# Minibinder mutations against a SET domain methyltransferase

The target is a SET domain-containing protein-lysine N-methyltransferase from Bacteroidota.

Target sequence: MKFSLFNNKPPIIRQPAGLYLSASPIHGLGVFTTLAIKKRTLIEIAPFIQGSAEDYALLSPTMLHDYYFMVADKKAPIAIGLGFSSWYNHSCPANAIYTIHKKKMIIEIKAVRNIEAGEEITINYHGVF

Starting binder: GKPLSLDNPPLMTIKDANGEDVSVFAEEHPDGDDTLYAYFFVDKDGDEESIYVEADDAPTPEDEDYDEEEARALYAKLKAELDAQ

Here is the predicted structure of the unmutated complex.
């Protein structure tokens, strides 16, 4: 029963501390931090909504294609990131990474280098997996 | 939208502890003179896990002395570390 309870227990998702949206020199709005963030630090645990192949077919020709993540699952090929997760701008190199934990139903954002207070947080979108 | 990259092969496919296939990908993240690799392990259902490796420990398929079996051993070790978390 313990492992059943673990698998059935919803995660506790808290809003990330110190993040804000602002105009970005990269594109539109971006995600910024009020606090310095050390390399390897967890930045955000974000919930997502799983989208089907039918959802993908309907959304991909619209502006909404910029606001979902691709997932390596032909039956459920997109994730609609909530929290701040759909607003991080792309950069290569980026200062953070994202990981789609489908089993936990979260997107995890972690720093790959030190990020200064006031700096934009960027990710390299995994579209090339 | 960002494309699902079915055209980019994984670095390798390995077996997890249950005998299921897991695809291995990597991203290079330079930071001054240092470089950090983020390795991603993706199962058949698209579930992802990630772990950091310093560049000195990362096998590079383009190297003349690249050894696939050594790379496989590293990836199995990293996957086991993720499973233990």
């Amino acid at each position: 029963m313990k492992f059943s309870l673990f698998n059935n227990k919803p995660p506790i998702i808290r809003q990330p501390a110190g993040l804000y949206l602002s105009a970005s020199p990269i594109h539109g709005l971006g995600v910024f931090t009020t606090l310095a963030i050390k390399k390897r630090t967890l930045i955000e645990i974000a919930p997502f909504i799983q989208g089907s192949a039918e959802d993908y077919a309907l959304l991909s020709p619209t502006m909404l294609h910029d606001y979902y993540f691709m997932v390596a699952d032909k039956k459920a090929p997109i994730a609609i990131g909530l929290g701040f997760s759909s607003w991080y701008n792309h950069s290569c190199p980026a200062n953070a990474i994202y990981t789609i934990h489908k089993k936990k139903m979260i997107i995890e954002i972690k720093a790959v280098r030190n990020i200064e207070a006031g700096e934009e947080i960027t990710i390299n979108y995994h579209g090339v997996f | 939208g960002k494309p699902l990259s079915l055209d980019n092969p994984p670095l390798m496919t390995i077996k997890d502890a249950n005998g299921e296939d897991v695809s291995v990908f990597a991203e290079e993240h330079p930071d001054g003179d240092d470089t950090l690799y983020a390795y991603f392990f993706v199962d058949k259902d698209g579930d992802e896990e990630s772990i950091y490796v310093e560049a000195d420990d990362a096998p590079t398929p383009e190297d003349e002395d690249y050894d696939e079996e050594e790379a496989r051993a590293l990836y199995a070790k990293l996957k086991a570390e993720l499973d233990a978390q």

All structures and binding outcomes here are a model's predictions, not measurements.

## Round 1: Phe25Asp

Phe25Asp makes predicted binding much weaker than in the starting binder, which serves as the template, the best design so far. The model cannot place the variant confidently. Binder Phe25, in strand 2, has no steady target contact, so contacts do not explain the loss; the ring may support the binder's fold.

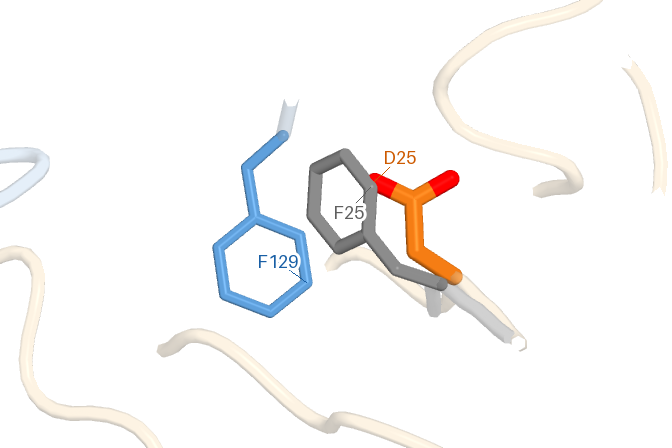
Phe25Asp overlaid on the template's pose near target Phe129, with the old side chain gray, the new orange and the target blue. In every panel, a dashed line is a polar contact in that particular model; a bond that most other predictions lack is treated as absent in the text.

## Round 2: Asp47Glu

The predicted effect of Asp47Glu is strongly negative. In binder strand 4, Asp47 lies against target Lys102 and Lys103 and hydrogen-bonds to their backbone. Glutamate keeps the charge yet yields no reliable complex, suggesting that this loop requires aspartate's shorter reach.

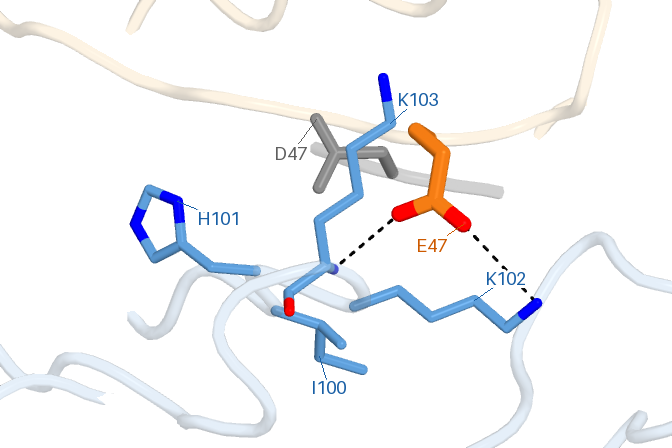
Asp47Glu beside target Lys102 and Lys103.

## Round 3: Phe25Leu + Asp43Asn + Asp47Thr

With Phe25Leu + Asp43Asn + Asp47Thr, the design is far less likely to bind, by the model, and its placement is uncertain. Binder Asp43 gives up the charge behind its salt bridge to target Lys103, while the Asp47 carboxylate and Phe25 ring also disappear. No single mutation can be blamed.

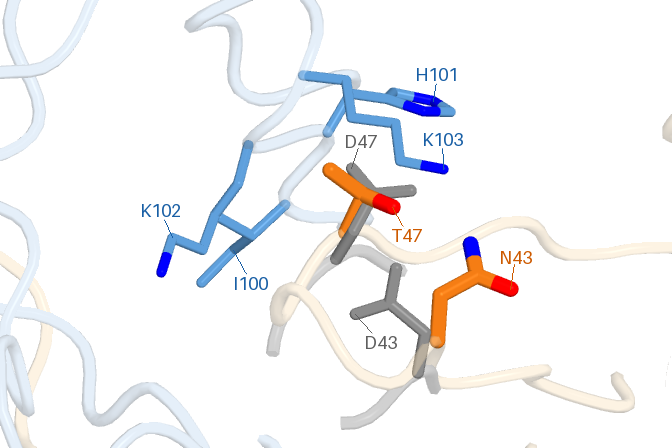
Asp43Asn and Asp47Thr overlaid on the template's pose near target Lys102 and Lys103.

## Round 4: Phe40Arg

Phe40Arg weakens predicted binding. Binder Phe40, in strand 3, rests on target Ile97 and His126. Arginine keeps the Ile97 contact and hydrogen-bonds to the target's Tyr98 backbone, but leaves His126, as does binder Glu27. A flat, nonpolar ring probably suits this patch better.

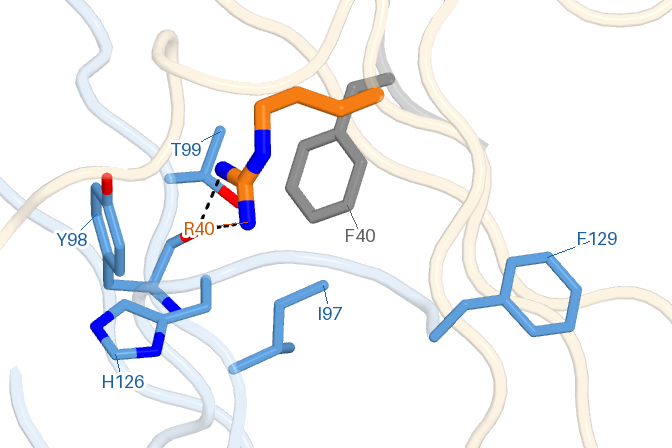
Phe40Arg among target Ile97, Tyr98 and His126.

## Round 5: Tyr52Arg

Predicted binding is much weaker with Tyr52Arg. Binder Tyr52, in strand 4, touches target Arg40, Ile97, Lys110 and Val112 and hydrogen-bonds to the Ala111 backbone. Arginine gives no convincing arrangement, perhaps because it brings positive charge between basic target residues.

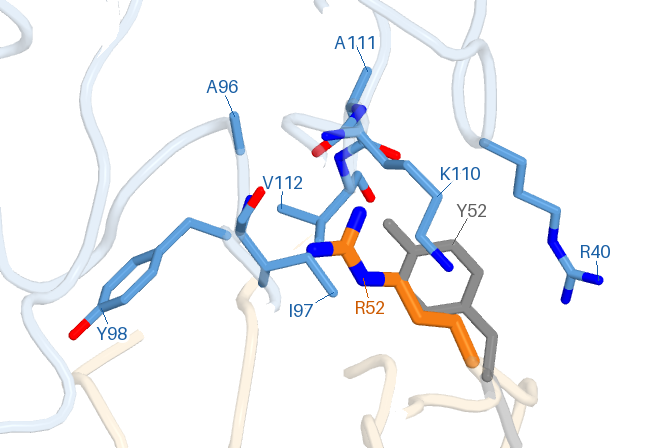
Tyr52Arg overlaid on the template's pose near target Arg40, Lys110 and Val112.

## Round 6: Ser50Asn

Ser50Asn has a large negative predicted effect. In binder strand 4, Ser50 hydrogen-bonds to target Thr99 and Lys110; asparagine retains only the Thr99 bond. Nearby binder Tyr52 also loses target Ile97 and Ala111, so the extra bulk may disturb the strand's fit.

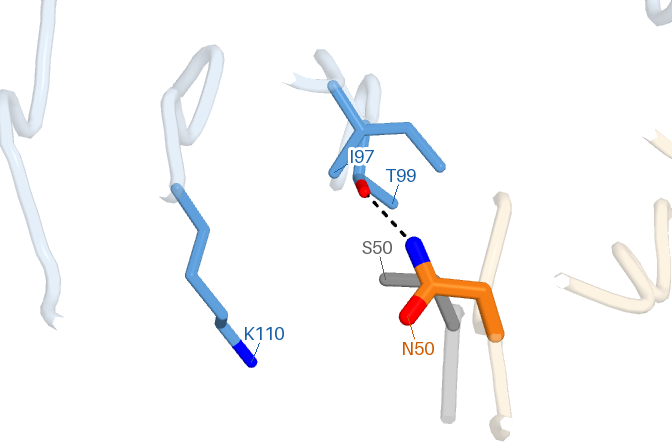
Ser50Asn beside target Thr99 and Lys110.

## Round 7: Glu27Phe

By the model, Glu27Phe makes binding far less likely. Binder Glu27, in strand 2, hydrogen-bonds to target His126. Phenylalanine cannot replace that bond, and the variant finds no dependable placement, suggesting a need for a polar side chain.

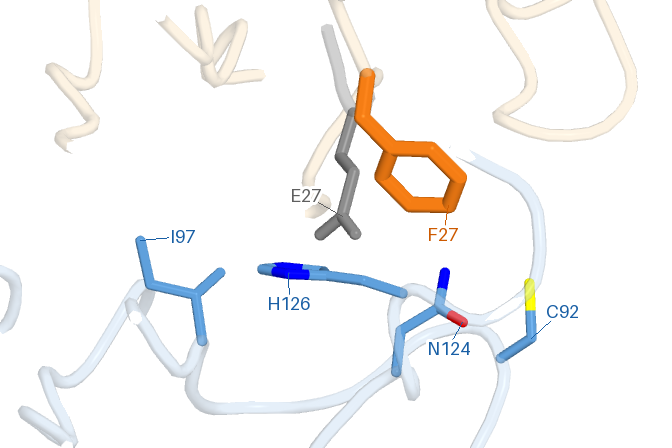
Glu27Phe overlaid on the template's pose near target Asn124 and His126.

## Round 8: Glu48Asp

Glu48Asp sharply weakens predicted binding. Binder Glu48, in strand 4, pairs backbone to backbone with target Ile100, and its side chain also bonds to that backbone. Aspartate may be too short to do both, and the complex becomes uncertain.

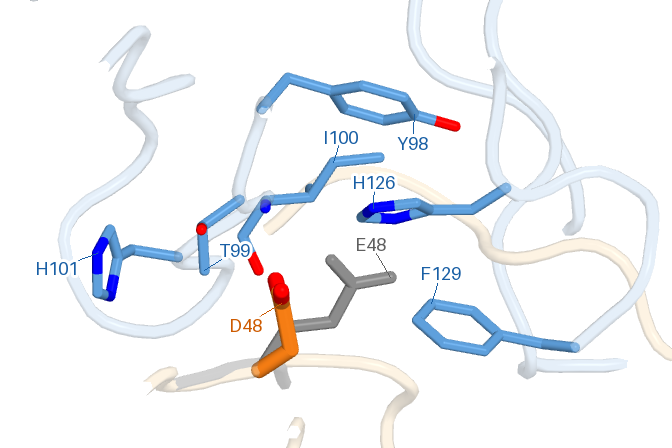
Glu48Asp overlaid on the template's pose near target Ile100 and His101.

## Round 9: Tyr52Leu

The predicted effect of Tyr52Leu is positive, and this variant becomes the template. Leucine gives up target Ile97, Lys110 and Ala111 but stays against Arg40 and Val112, with its backbone now bonding to Arg40. Binder Asp34 gains a salt bridge to target Lys39. A compact hydrophobic group may fit here more comfortably than the ring.

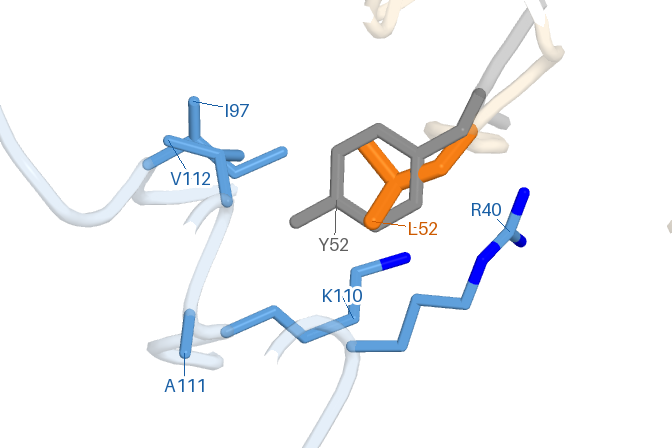
Tyr52Leu beside target Arg40 and Val112.

## Round 10: Glu48Leu

Glu48Leu leaves the design much less likely to bind, by the model. No trustworthy complex emerges. Leucine could offer packing, but cannot reproduce glutamate's side-chain hydrogen bond to the target's Ile100 backbone, which appears important.

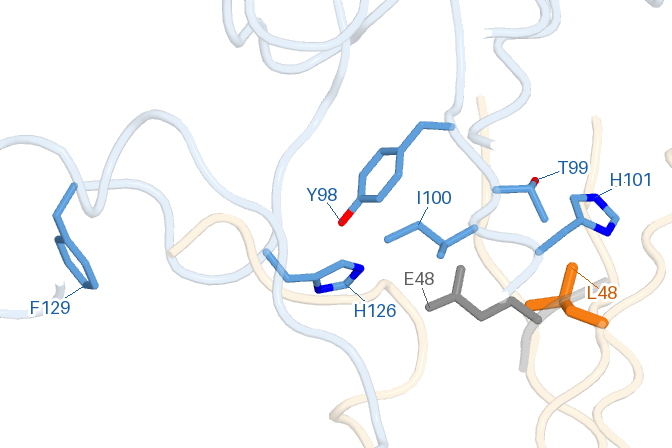
Glu48Leu near target Ile100 and Phe129.

## Round 11: Glu48Lys

For Glu48Lys, the predicted effect is strongly negative. Lysine only grazes target Thr99, Ile100 and His101, and binder Gly46 loses its backbone bond with target Ala72. Together, the substitutions at binder position 48 suggest that both glutamate's length and its carboxylate matter.

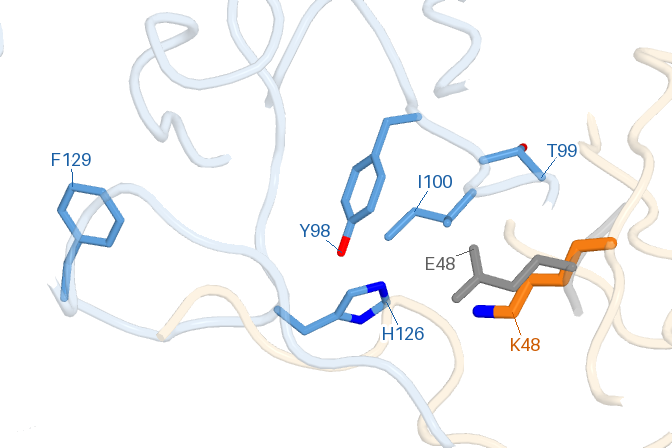
Glu48Lys near target Thr99 and Ile100.

## Round 12: Phe40Asp

Predicted binding is far weaker after Phe40Asp. In this template, binder Phe40 sits against target Ile97 and Phe129. Aspartate leaves the docking unresolved, plausibly because a small charged group covers these hydrophobic residues poorly.

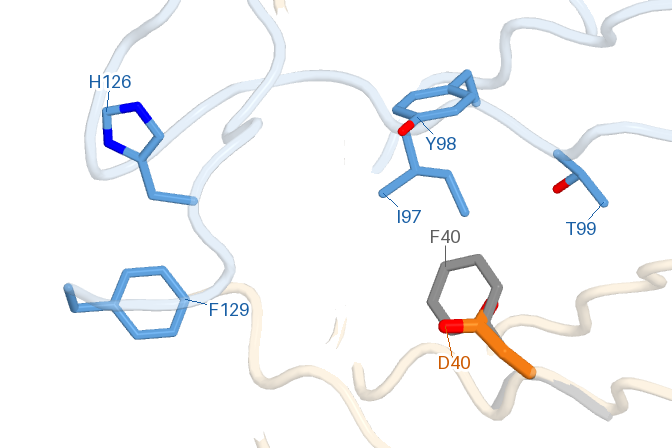
Phe40Asp near target Ile97 and Phe129.

## Round 13: Leu4Ser

Leu4Ser strengthens predicted binding and joins Tyr52Leu in the template. Leu4, in the binder's N-terminal loop, has no lasting target contact, and serine merely brushes target Tyr98 and His126. However, binder Gly1 and Lys2 gain backbone bonds with target His65 and Tyr68, respectively. Serine may help indirectly by letting the loop settle.

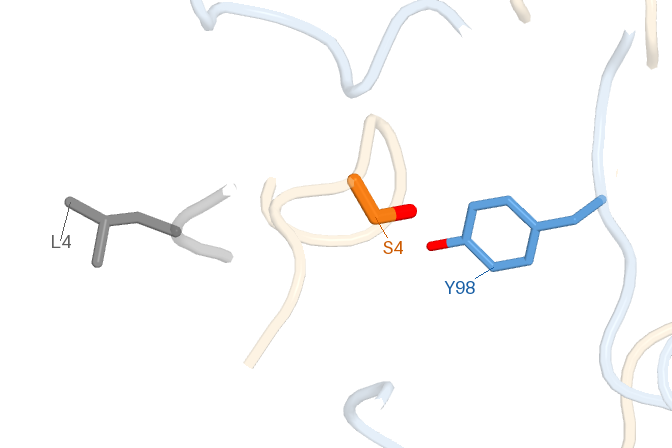
Leu4Ser near target Tyr98, with the old binder overlaid on the new pose.

## Round 14: Ser50Pro

Ser50Pro makes binding much less likely, by the model, with no reliable docking. Proline removes the hydroxyl that bonds to target Thr99 and Lys110. It also lacks a backbone NH and restricts the chain's angles, which may distort binder strand 4.

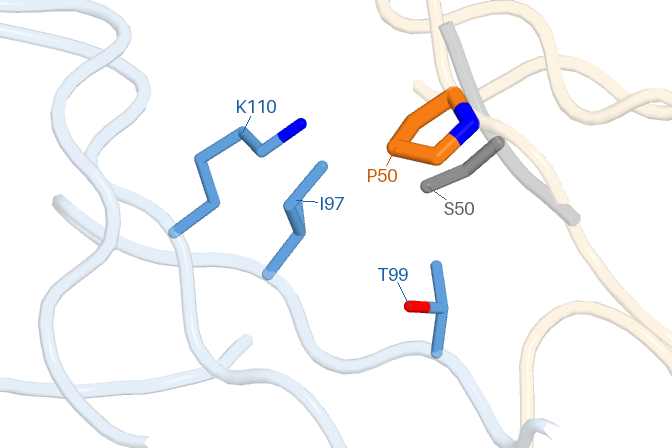
Ser50Pro beside target Thr99 and Lys110.

## Round 15: His29Asp + Glu49Ser + Leu52Asp

The predicted effect of His29Asp + Glu49Ser + Leu52Asp is large and negative. In the template, binder His29 touches target Ile97 and Val112, Glu49 touches target His101, and Leu52 touches target Arg40 and Val112. The variant has no clear placement. Charges beside Val112 may be costly, but these mutations cannot be separated.

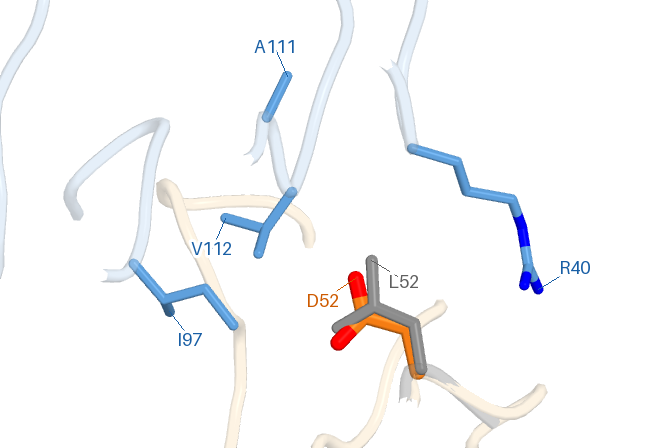
Leu52Asp overlaid on the template's pose near target Arg40 and Val112.

## Round 16: Asp47Tyr

Asp47Tyr gives much weaker predicted binding. The binder docks differently, with tyrosine against target Met70, Val71 and Ala72 instead of Lys102 and Lys103. As with glutamate, a larger residue seems unable to reproduce aspartate's fit against the lysine loop.

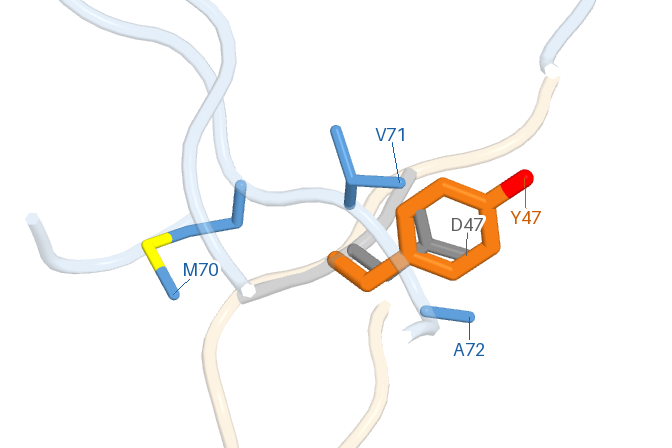
Asp47Tyr near target Met70, Val71 and Ala72, with the old binder overlaid on the new pose.

## Round 17: Lys44Tyr + Leu52Phe + Glu54Tyr

With Lys44Tyr + Leu52Phe + Glu54Tyr, predicted binding is far weaker and the complex is poorly defined. Binder Lys44, in a loop, scarcely reaches target Ala72. The other mutations put a ring back at binder position 52 and remove Glu54's salt bridge to target Arg40. Any of the three could contribute.

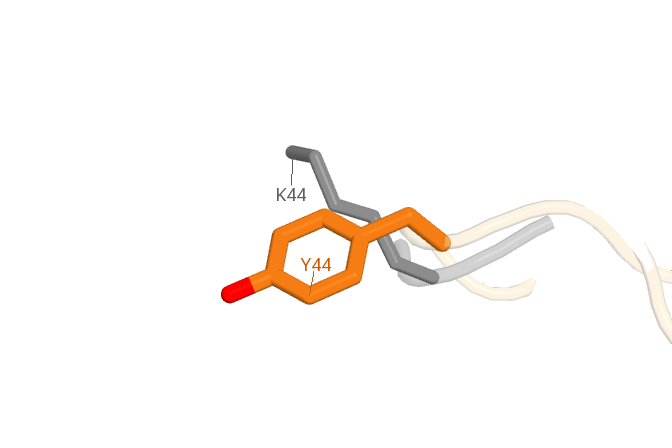
Lys44Tyr overlaid on the template's pose, with no target residue close enough to draw.

## Round 18: Ser5Leu + Glu27Gln + Glu54Asp

Ser5Leu + Glu27Gln + Glu54Asp has a positive predicted effect, and all three enter the template. Binder Glu27 by now only skims target Ile97, whereas glutamine hydrogen-bonds to the backbone of target Asn124 and Gly127. Its amide can donate as well as accept hydrogen bonds, which may help, though its contribution is not isolated. Binder Asp54 preserves the bridge to target Arg40, while Leu5 trades serine's contact with target His126 for glancing ones nearby.

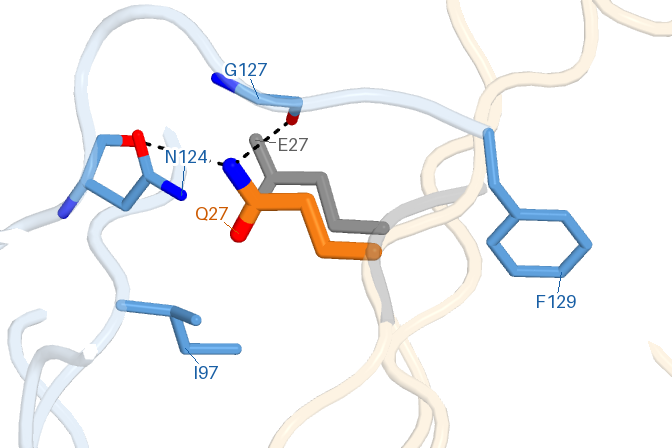
Glu27Gln beside target Asn124 and Gly127.

## Round 19: Lys2Phe + Leu6Ile + Tyr37Ile

Lys2Phe + Leu6Ile + Tyr37Ile leaves predicted binding about the same, so the template stays. Like lysine, binder Phe2 nestles among target Tyr67, Tyr68, Phe69 and Tyr125. It loses hydrogen bonds to target Asp66 and Ser86 but gains a backbone bond with Met70, possibly an even trade. Binder Ile6 keeps target Ala72 but loses Val71, and binder position 37 still makes no steady contact.

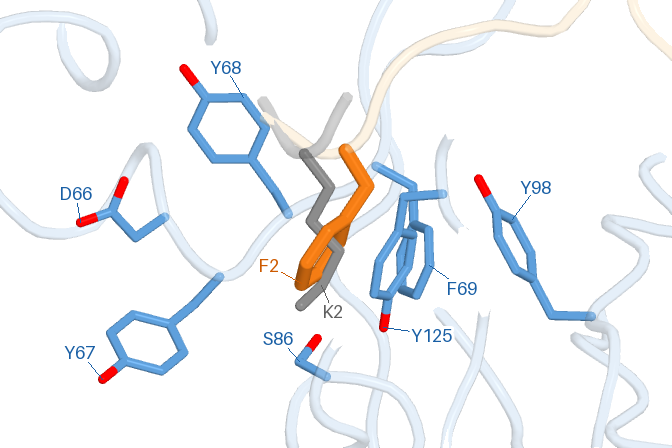
Lys2Phe among target Tyr67, Tyr68, Phe69 and Tyr125.

## What the predictions favor

The best design, from round 18, carries Leu4Ser + Ser5Leu + Glu27Gln + Tyr52Leu + Glu54Asp. Its interface is confidently modelled, and its predicted binding is much stronger than the starting binder's.

Final binder: GKPSLLDNPPLMTIKDANGEDVSVFAQEHPDGDDTLYAYFFVDKDGDEESILVDADDAPTPEDEDYDEEEARALYAKLKAELDAQ

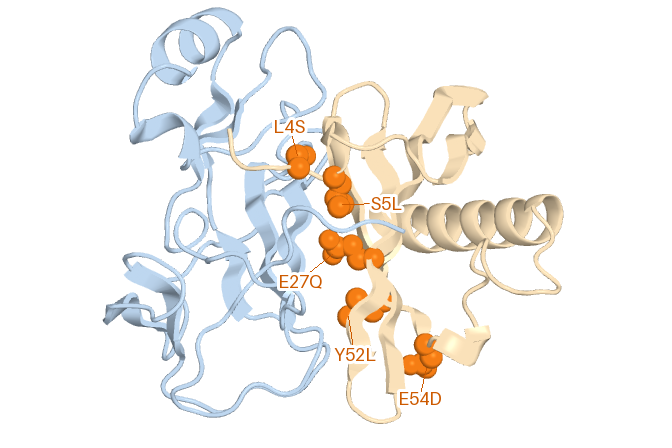
The final complex, with the target pale blue, the binder pale orange and side chains that differ from the start as orange spheres.

The predictions favor a closely fitted binder strand 4: aspartate at 47 for the target's Lys102 and Lys103 backbone, glutamate at 48 for target Ile100, and a small serine at 50 for target Thr99. Farther along, they favor leucine at 52 against target Arg40 and Val112, with either acidic residue at 54 able to bridge to Arg40.

Beside that strand, the favored binder keeps Phe40 and His29 on target Ile97, offers a polar side chain at 27, and retains Phe25. Serine is preferred to leucine at binder position 4, apparently helping the N-terminus engage. The model disfavors charge at binder positions 25, 40 and 52, a ring at 27, and even conservative substitutions at 47, 48 and 50.